Editing a minibinder against a MerR family regulator

The target was a MerR family transcriptional regulator from Bacillota, or possibly one domain of it. Its binding site was mostly helical, with a mix of charged, aromatic and aliphatic side chains.

The target sequence: MIYTIGEMAKQLNIPASTIRYYDSQGLLPFVERSKSGVRLFQEKDYEWLRVIGCLKKTGLSLDEIKDYIDLAMQGDQTLDQRLEMMLHQKEVLKQKIKEINNALDVVDYKCWFYQTAKEKGSSEAVKNMPDDQLSKKHSQTRTMLQRVNEN

The starting binder, 74 residues long: MLRRLLRRFRRAVRRGDRRRARRVMRRMERYLRRFPEVYQMFKSLFREFDDVVESQDMLEEFYITFRFVVLLLL

Here is the predicted structure of the unmutated complex.
Amino acid sequence: MIYTIGEMAKQLNIPASTIRYYDSQGLLPFVERSKSGVRLFQEKDYEWLRVIGCLKKTGLSLDEIKDYIDLAMQGDQTLDQRLEMMLHQKEVLKQKIKEINNALDVVDYKCWFYQTAKEKGSSEAVKNMPDDQLSKKHSQTRTMLQRVNEN
Amino acid sequence: MLRRLLRRFRRAVRRGDRRRARRVMRRMERYLRRFPEVYQMFKSLFREFDDVVESQDMLEEFYITFRFVVLLLL
């Protein structure tokens, strides 16, 4: 049950360099070294890396992940602190969902734009369509894109 | 401006020039803050940058995501 860093990286679908970086930051206290200095991973290191990956996906910084782990290792006396951290991360995740939805609105607009340009035979014709020929959402997206690109 | 800053960021990432990468990202953030609804698309990415800039592989991975969002605007 000994894994190389490459096997860990493959199982976790993350770069081996990311695992090396986590180790350098003190997030992997159980990783051992061979006589030649090669990192040796056990099943507990896999489980630990999964926890770190999940926490990072919720938007925690590496320093925050270290803090959370340290609090968790102290047991129930830190429940209030851990709850506060998770409530904050809930709001961070809600913001990320908003960001993804905003990006989706732009992709939606572009899908409509290119389909319409194909139908009209010209992207310039679509660019010149009056706002009242666009949905409200597409008109708002077009205006936003025009403003950010004018500068 | 977006195109120019993205090209500069790509070059800094490819060269491993972390100081320049930080400088370009600060300029990108300053520019995008002028457009609040656009800036909202990037808030998490700007926050995450400080975690990734010290690892070349993480920085390259970040660039792929960041480039995609910028290219949507162009």
């Amino acid at each position: 049950m000994i894994y190389t860093i490459g096997e860990m990286a493959k199982q976790l679908n993350i770069p081996a360099s990311t695992i090396r970086y986590y180790d350098s930051q003190g997030l992997l206290p159980f990783v051992e070294r061979s006589k030649s200095g090669v990192r040796l991973f056990q099943e507990k290191d896999y489980e630990w890396l999964r926890v770190i990956g999940c926490l990072k996906k919720t938007g925690l910084s590496l320093d925050e992940i270290k803090d959370y782990i340290d609090l968790a290792m102290q047991g129930d006396q830190t429940l209030d602190q851990r709850l506060e951290m998770m409530l904050h991360q809930k709001e961070v995740l809600k913001q990320k969902i908003k960001e993804i939805n905003n990006a989706l609105d732009v992709v939606d607009y572009k899908c409509w734009f290119y389909q319409t340009a194909k139908e009209k035979g010209s992207s310039e014709a679509v660019k010149n369509m009056p706002d009242d020929q666009l949905s409200k959402k597409h008109s708002q997206t077009r205006t936003m894109l025009q403003r950010v690109n004018e500068n | 401006m977006l195109r120019r800053l993205l090209r500069r960021f790509r070059r800094a990432v490819r060269r491993g020039d972390r100081r320049r990468a930080r400088r370009v990202m600060r300029r990108m953030e300053r520019y995008l803050r002028r457009f609040p609804e656009v800036y909202q698309m990037f808030k998490s990415l700007f926050r995450e940058f400080d975690d990734v800039v010290e690892s070349q592989d993480m920085l390259e991975e970040f660039y792929i995501t960041f480039r995609f969002v910028v290219l949507l605007l162009l």

Each variant was made from the best design so far, called the parent. All structures and outcomes were computed rather than measured, so the effect of each edit is a prediction.

With M1S, the binder's predicted hold on the target was unchanged. The methionine, in a loop at the binder's tip, had only grazed target N151, and serine made no lasting contact. There seemed little to lose here, and the starting design remained the parent.

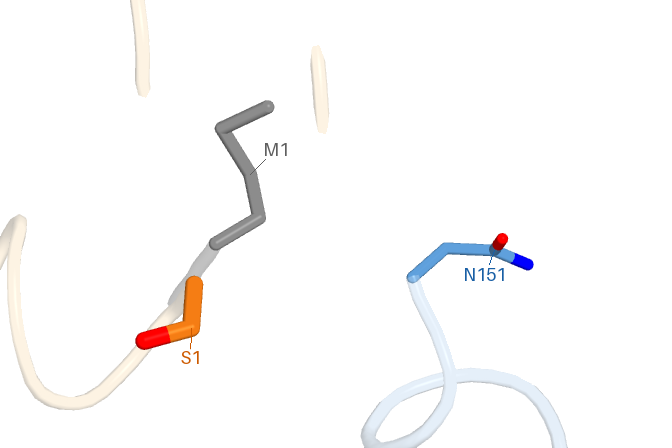
M1S near target N151, with the old side chain in gray, the new one in orange and the target in blue. In every panel, a dashed line is a polar contact in that particular model; the text counts only contacts that most of the models share.

In the S55Q variant, modelled recognition of the target was intact. Both side chains at this loop position rested against target Y21. Elsewhere, binder M1 gained a backbone hydrogen bond with target N151 and binder D51 picked up contacts with target L62, but these brought no clear benefit and the edit was not kept.

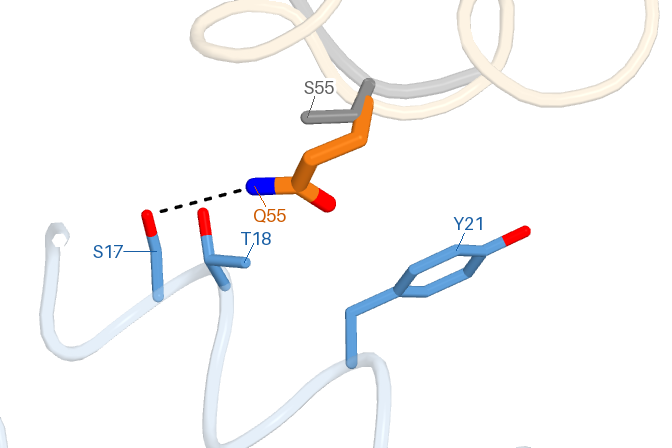
S55Q with target S17, T18 and Y21.

The pair E61M and L74D was a predicted regression from the parent. Binder E61, in helix 4, had only brushed target P15, while the terminal L74 had brushed target K110 and N149. The variant could not be placed reliably on the target. Such faint contacts did not explain the loss, and neither edit could be blamed alone.

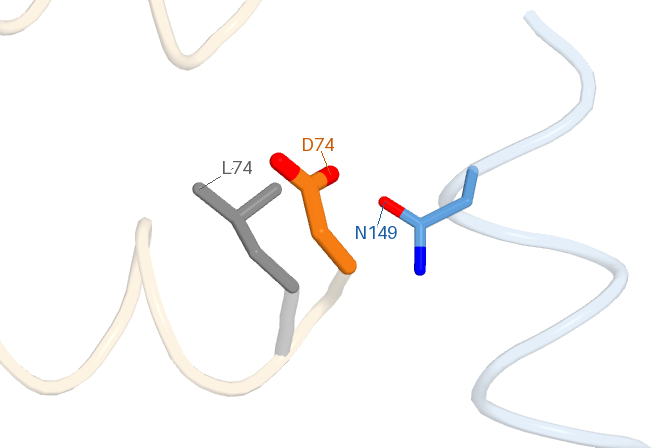
L74D near target N149, with the variant laid onto the parent's pose.

Incorporating L72Y was predicted to reduce affinity. The helix 4 leucine had sat against target V107, with its backbone hydrogen-bonded to target K110. With tyrosine, the binding arrangement became uncertain, perhaps because a large ring with a polar tip fitted this hydrophobic spot poorly.

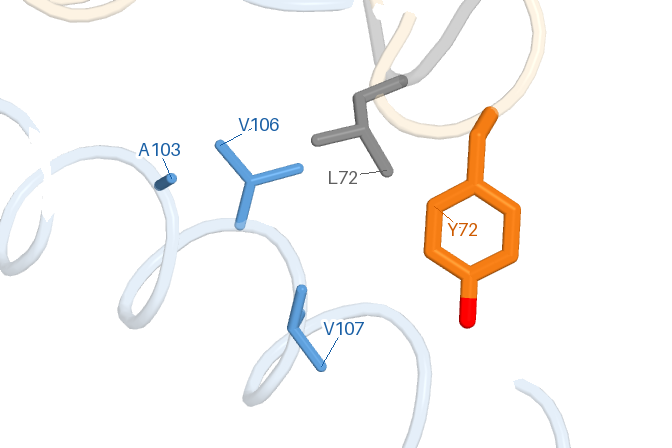
L72Y with target A103, V106 and V107.

Following D57S, computed binding to the target was essentially unaltered. The aspartate, early in helix 4, had touched target S17 and hydrogen-bonded to it. The variant's placement was too doubtful to show whether serine could do the same, so this was weak evidence that the aspartate was dispensable. The parent kept D57.

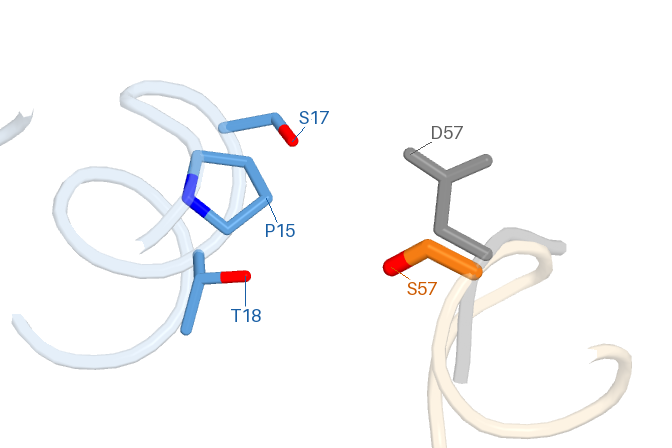
D57S with target P15, S17 and T18.

Predicted binding under M58F was improved. The helix 4 methionine had lain against target T18 and Y21, and phenylalanine kept both while also reaching Y22 and K56. A rigid aromatic ring probably suited a patch lined by tyrosines and the hydrocarbon stem of a lysine. Binder D57 also gained a hydrogen bond to target T18, while binder Q40 lost its bond to target Q95. This variant became the parent.

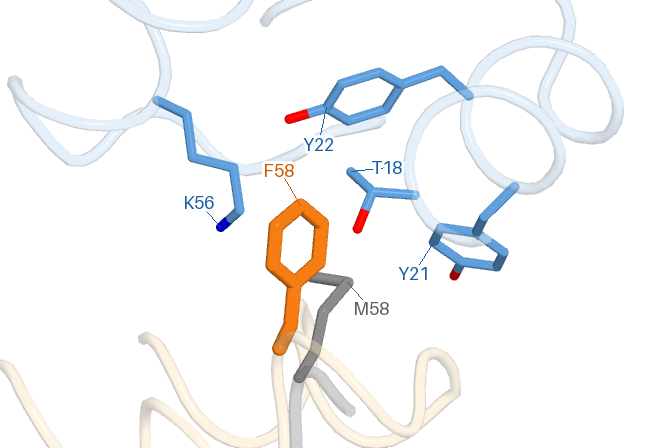
M58F with target T18, Y21, Y22 and K56.

With V52Y, the modelled grip on the target stayed about the same. The valine in helix 3 had made only glancing contact with target K56, and the much larger tyrosine did no more. Added bulk found nothing new to engage, and V52 stayed.

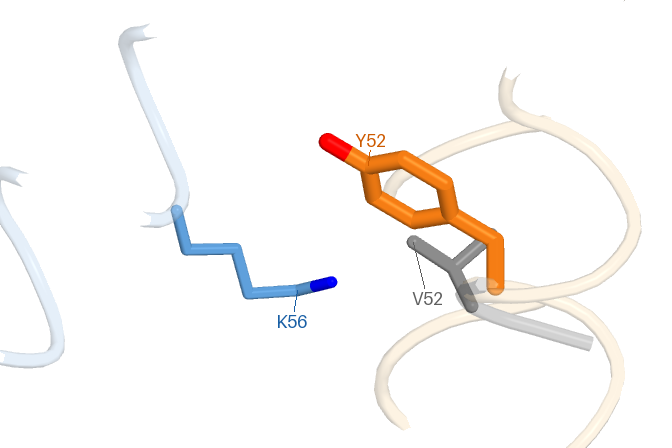
V52Y near target K56.

In the variant carrying E37P and M41L, predicted recognition was far poorer. In helix 3, binder E37 had touched target M144 and formed a salt bridge with R147, while binder M41 had lain across target N102, A103 and V106. No dependable complex emerged after the edits. Proline could not supply that salt bridge, and branched leucine may have lacked methionine's reach, but their effects could not be separated.

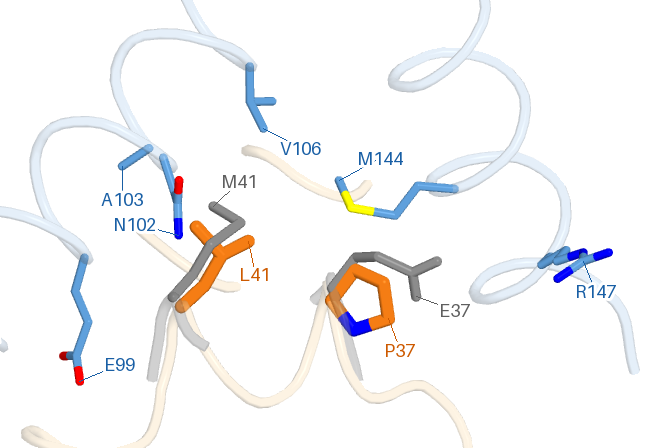
E37P and M41L with target E99, N102, A103, V106, M144 and R147.

D51L was a computed step back from the parent. The helix 3 aspartate had formed a salt bridge with target K56, hydrogen-bonded to the backbone of L62 and touched S61. Leucine retained only the contact with target S61. The likely cost was the carboxylate, whose charge pairing and hydrogen bonding a hydrocarbon cannot replace.

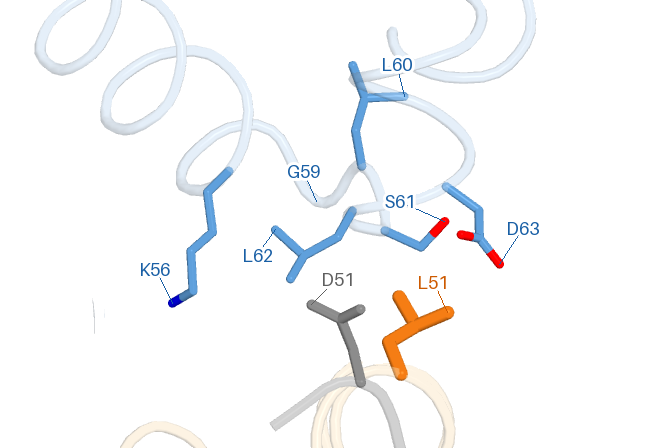
D51L with target K56 and the stretch from G59 to D63.

Introducing L74N lowered the expected affinity. Where the terminal leucine had merely skimmed target K110 and N149, asparagine hydrogen-bonded to K110 through its backbone. Elsewhere, however, binder M41 traded target A103 for M144, binder D57 lost its hydrogen bond to target T18, and binder F58 lost touch with target K56. Those distant losses may have outweighed the local gain.

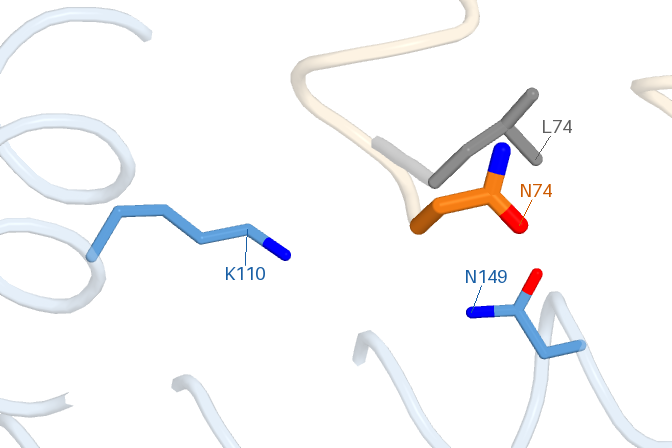
L74N with target K110 and N149.

Following V69Y, modelled binding was enhanced. The valine in helix 4 had made no consistent contact with the target, whereas tyrosine reached target A103. Alanine's small side chain leaves room on a helix surface, and the ring plausibly filled some of it. The edit joined M58F in the parent.

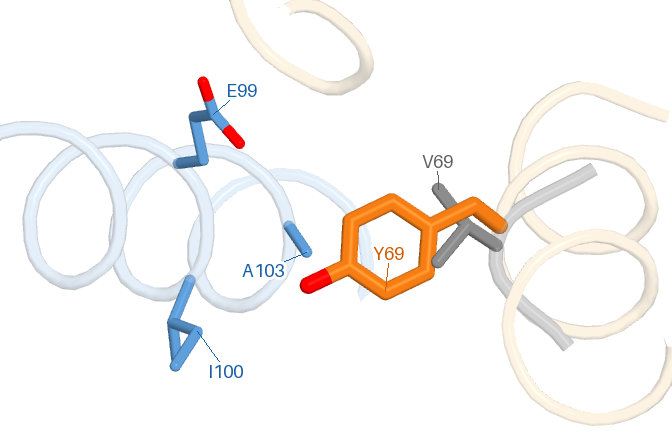
V69Y with target E99, I100 and A103.

Predicted binding under L72G was severely impaired. In this parent, the leucine had contacted target A103 and V107 and still made its backbone hydrogen bond to K110. The glycine variant had no trustworthy placement. Removing the side chain probably left that hydrophobic patch uncovered, and glycine's flexibility may also have frayed the end of helix 4.

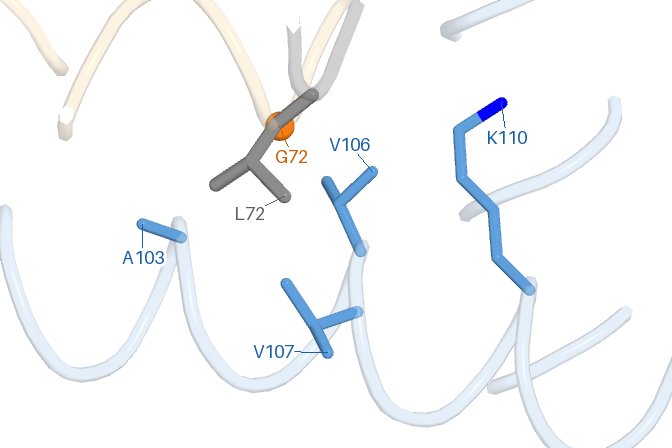
L72G with target A103, V106, V107 and K110.

With K43P, the binder's computed hold tightened. The helix 3 lysine had hardly met target Q95 and E99, whereas proline settled against E99. Binder Q40 gained a backbone hydrogen bond to target N102, though binder M41 lost target V106 and binder E48 lost its salt bridge with target K96. Proline usually disturbs a helix, so a local change of shape may have helped here, but the mixed contacts did not settle the cause. The edit was carried forward.

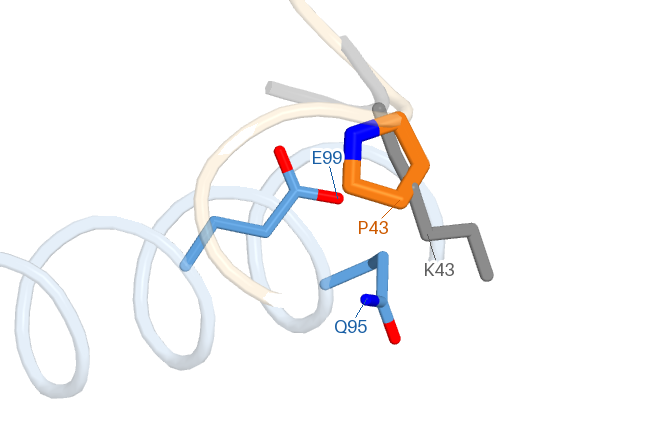
K43P with target Q95 and E99.

In the S55N variant, predicted recognition was preserved. Asparagine leaned on target Y21, as serine and glutamine had, suggesting that this loop position tolerated several neutral polar side chains. Binder D57 lost its hydrogen bonds to target T18 at no evident cost. The parent stayed as it was.

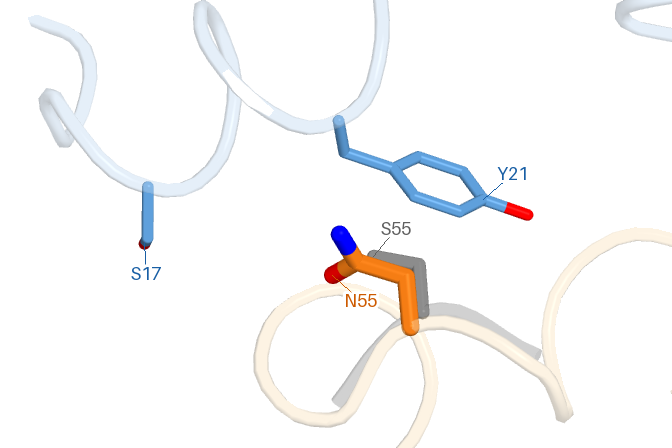
S55N with target S17 and Y21.

S44D was a large predicted regression from the parent. The helix 3 serine had nestled against target K96 and hydrogen-bonded to E99 through both its backbone and its side chain. With aspartate, the complex could not be modelled with confidence. Replacing a small hydrogen bond donor with a negative charge beside a glutamate probably turned attraction into repulsion.

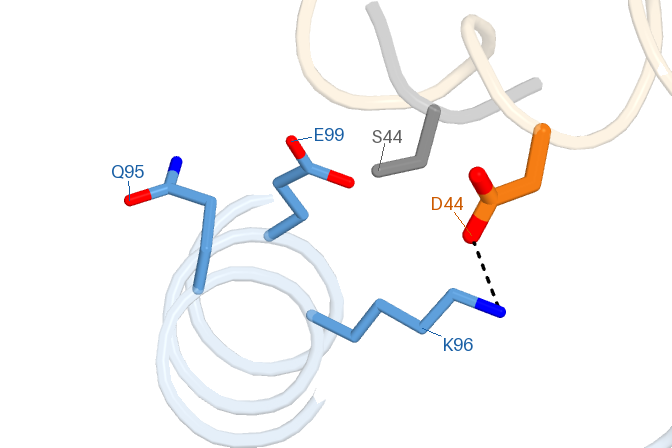
S44D with target Q95, K96 and E99.

Incorporating D51N and V52L together was expected to reduce affinity. In helix 3, asparagine kept the aspartate's contact with target S61, while leucine lost the valine's faint touch on target K56. Binder S55 also parted from target Y21, and binder D57 lost its hydrogen bonds to target T18. Losing the negative charge may have mattered, as with D51L, but this parent showed no D51 salt bridge and neither edit was tested alone.

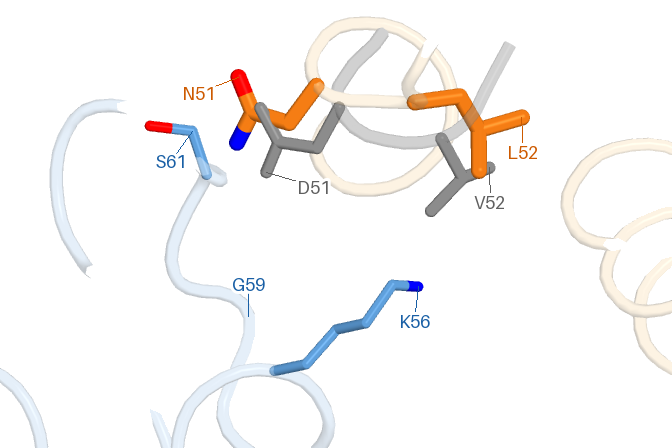
D51N and V52L with target K56, G59 and S61.

Following S44R and L73Q, computed binding was greatly reduced. Binder S44 had been hydrogen-bonded to target E99, while binder L73, in helix 4, had rested on target L145 with its backbone bonded to N149. The variant's position on the target was uncertain. Arginine may have been too bulky despite a charge complementary to E99, and glutamine too polar for L145, but either edit could have driven the loss.

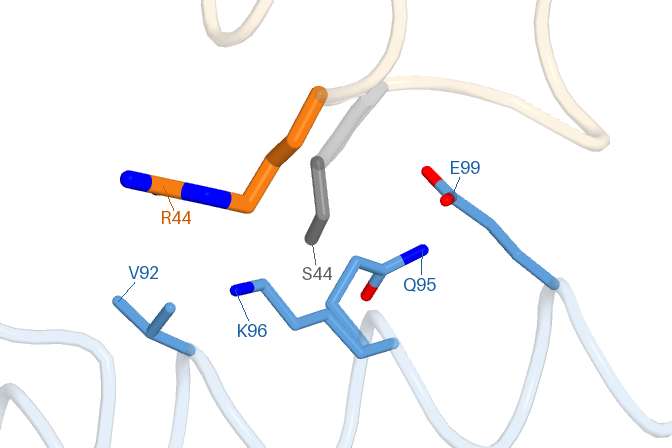
S44R with target V92, Q95, K96 and E99.

Modelled binding under V38A and E54R, both in helix 3, was improved. Alanine kept the valine's contact with target M144 but gave up V148. The glutamate had only grazed target Y21, whereas arginine hydrogen-bonded to target Q25 and formed a salt bridge with D63. Binder E48 also regained its salt bridge with target K96, and binder Q40 and L73 came to rest on target N102 and M144, respectively. The new polar contacts offered a plausible explanation, but neither edit was isolated, and both were kept.

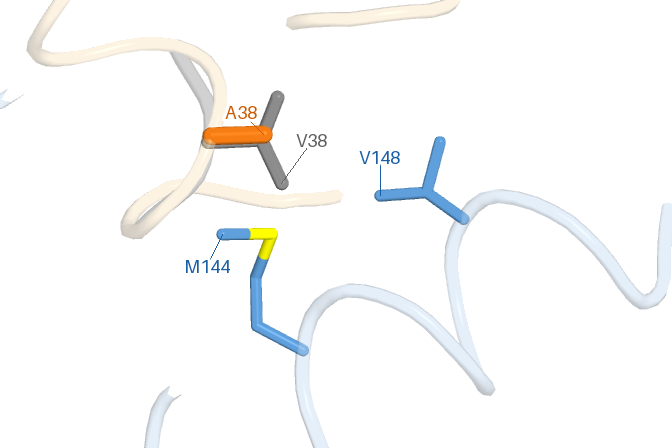
V38A with target M144 and V148.

That variant was the best design overall, carrying V38A, K43P, E54R, M58F and V69Y. It was predicted to bind far better than the start, and its interface was modelled with confidence.

The final sequence: MLRRLLRRFRRAVRRGDRRRARRVMRRMERYLRRFPEAYQMFPSLFREFDDVVRSQDFLEEFYITFRFYVLLLL

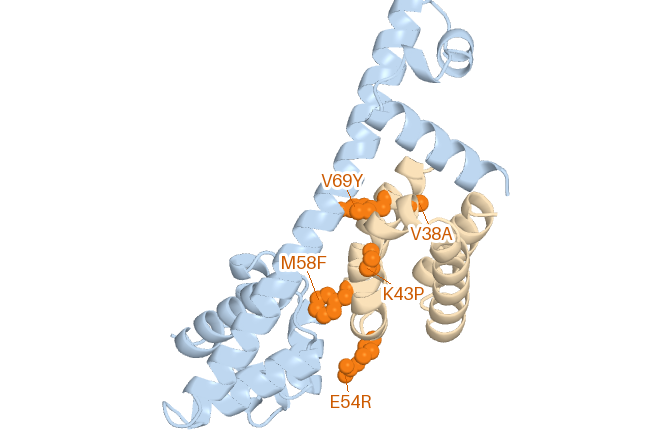
The whole final complex, with the target in pale blue, the binder in pale orange and the side chains that differ from the start as orange spheres.

Taken together, the predictions favored a binder that met this target mainly through helices 3 and 4, with hydrophobic side chains shaped to each patch. Phenylalanine at binder position 58 suited the surface around target Y21 and Y22, and tyrosine at 69 reached target A103. Leucine at 72 suited target V107 better than either tyrosine or glycine. Binder M41 and L73 also covered hydrophobic surface, although they were changed only in pairs with other edits.

Among polar contacts, the predictions favored a small hydrogen bond donor, serine, at binder position 44 facing target E99, and aspartate at 51 beside target K56 and the L62 backbone. They also favored proline at 43, and arginine at 54 facing target Q25 and D63 when combined with alanine at 38. Binder positions 1, 52 and 55 tolerated the single edits tried there.

The changes the predictions argued against were an acid at binder position 44, a hydrophobic replacement at 51, a missing or much larger side chain at 72, and asparagine at 74. A new hydrogen bond was not enough by itself, so each edit was best judged by its effect on the whole interface.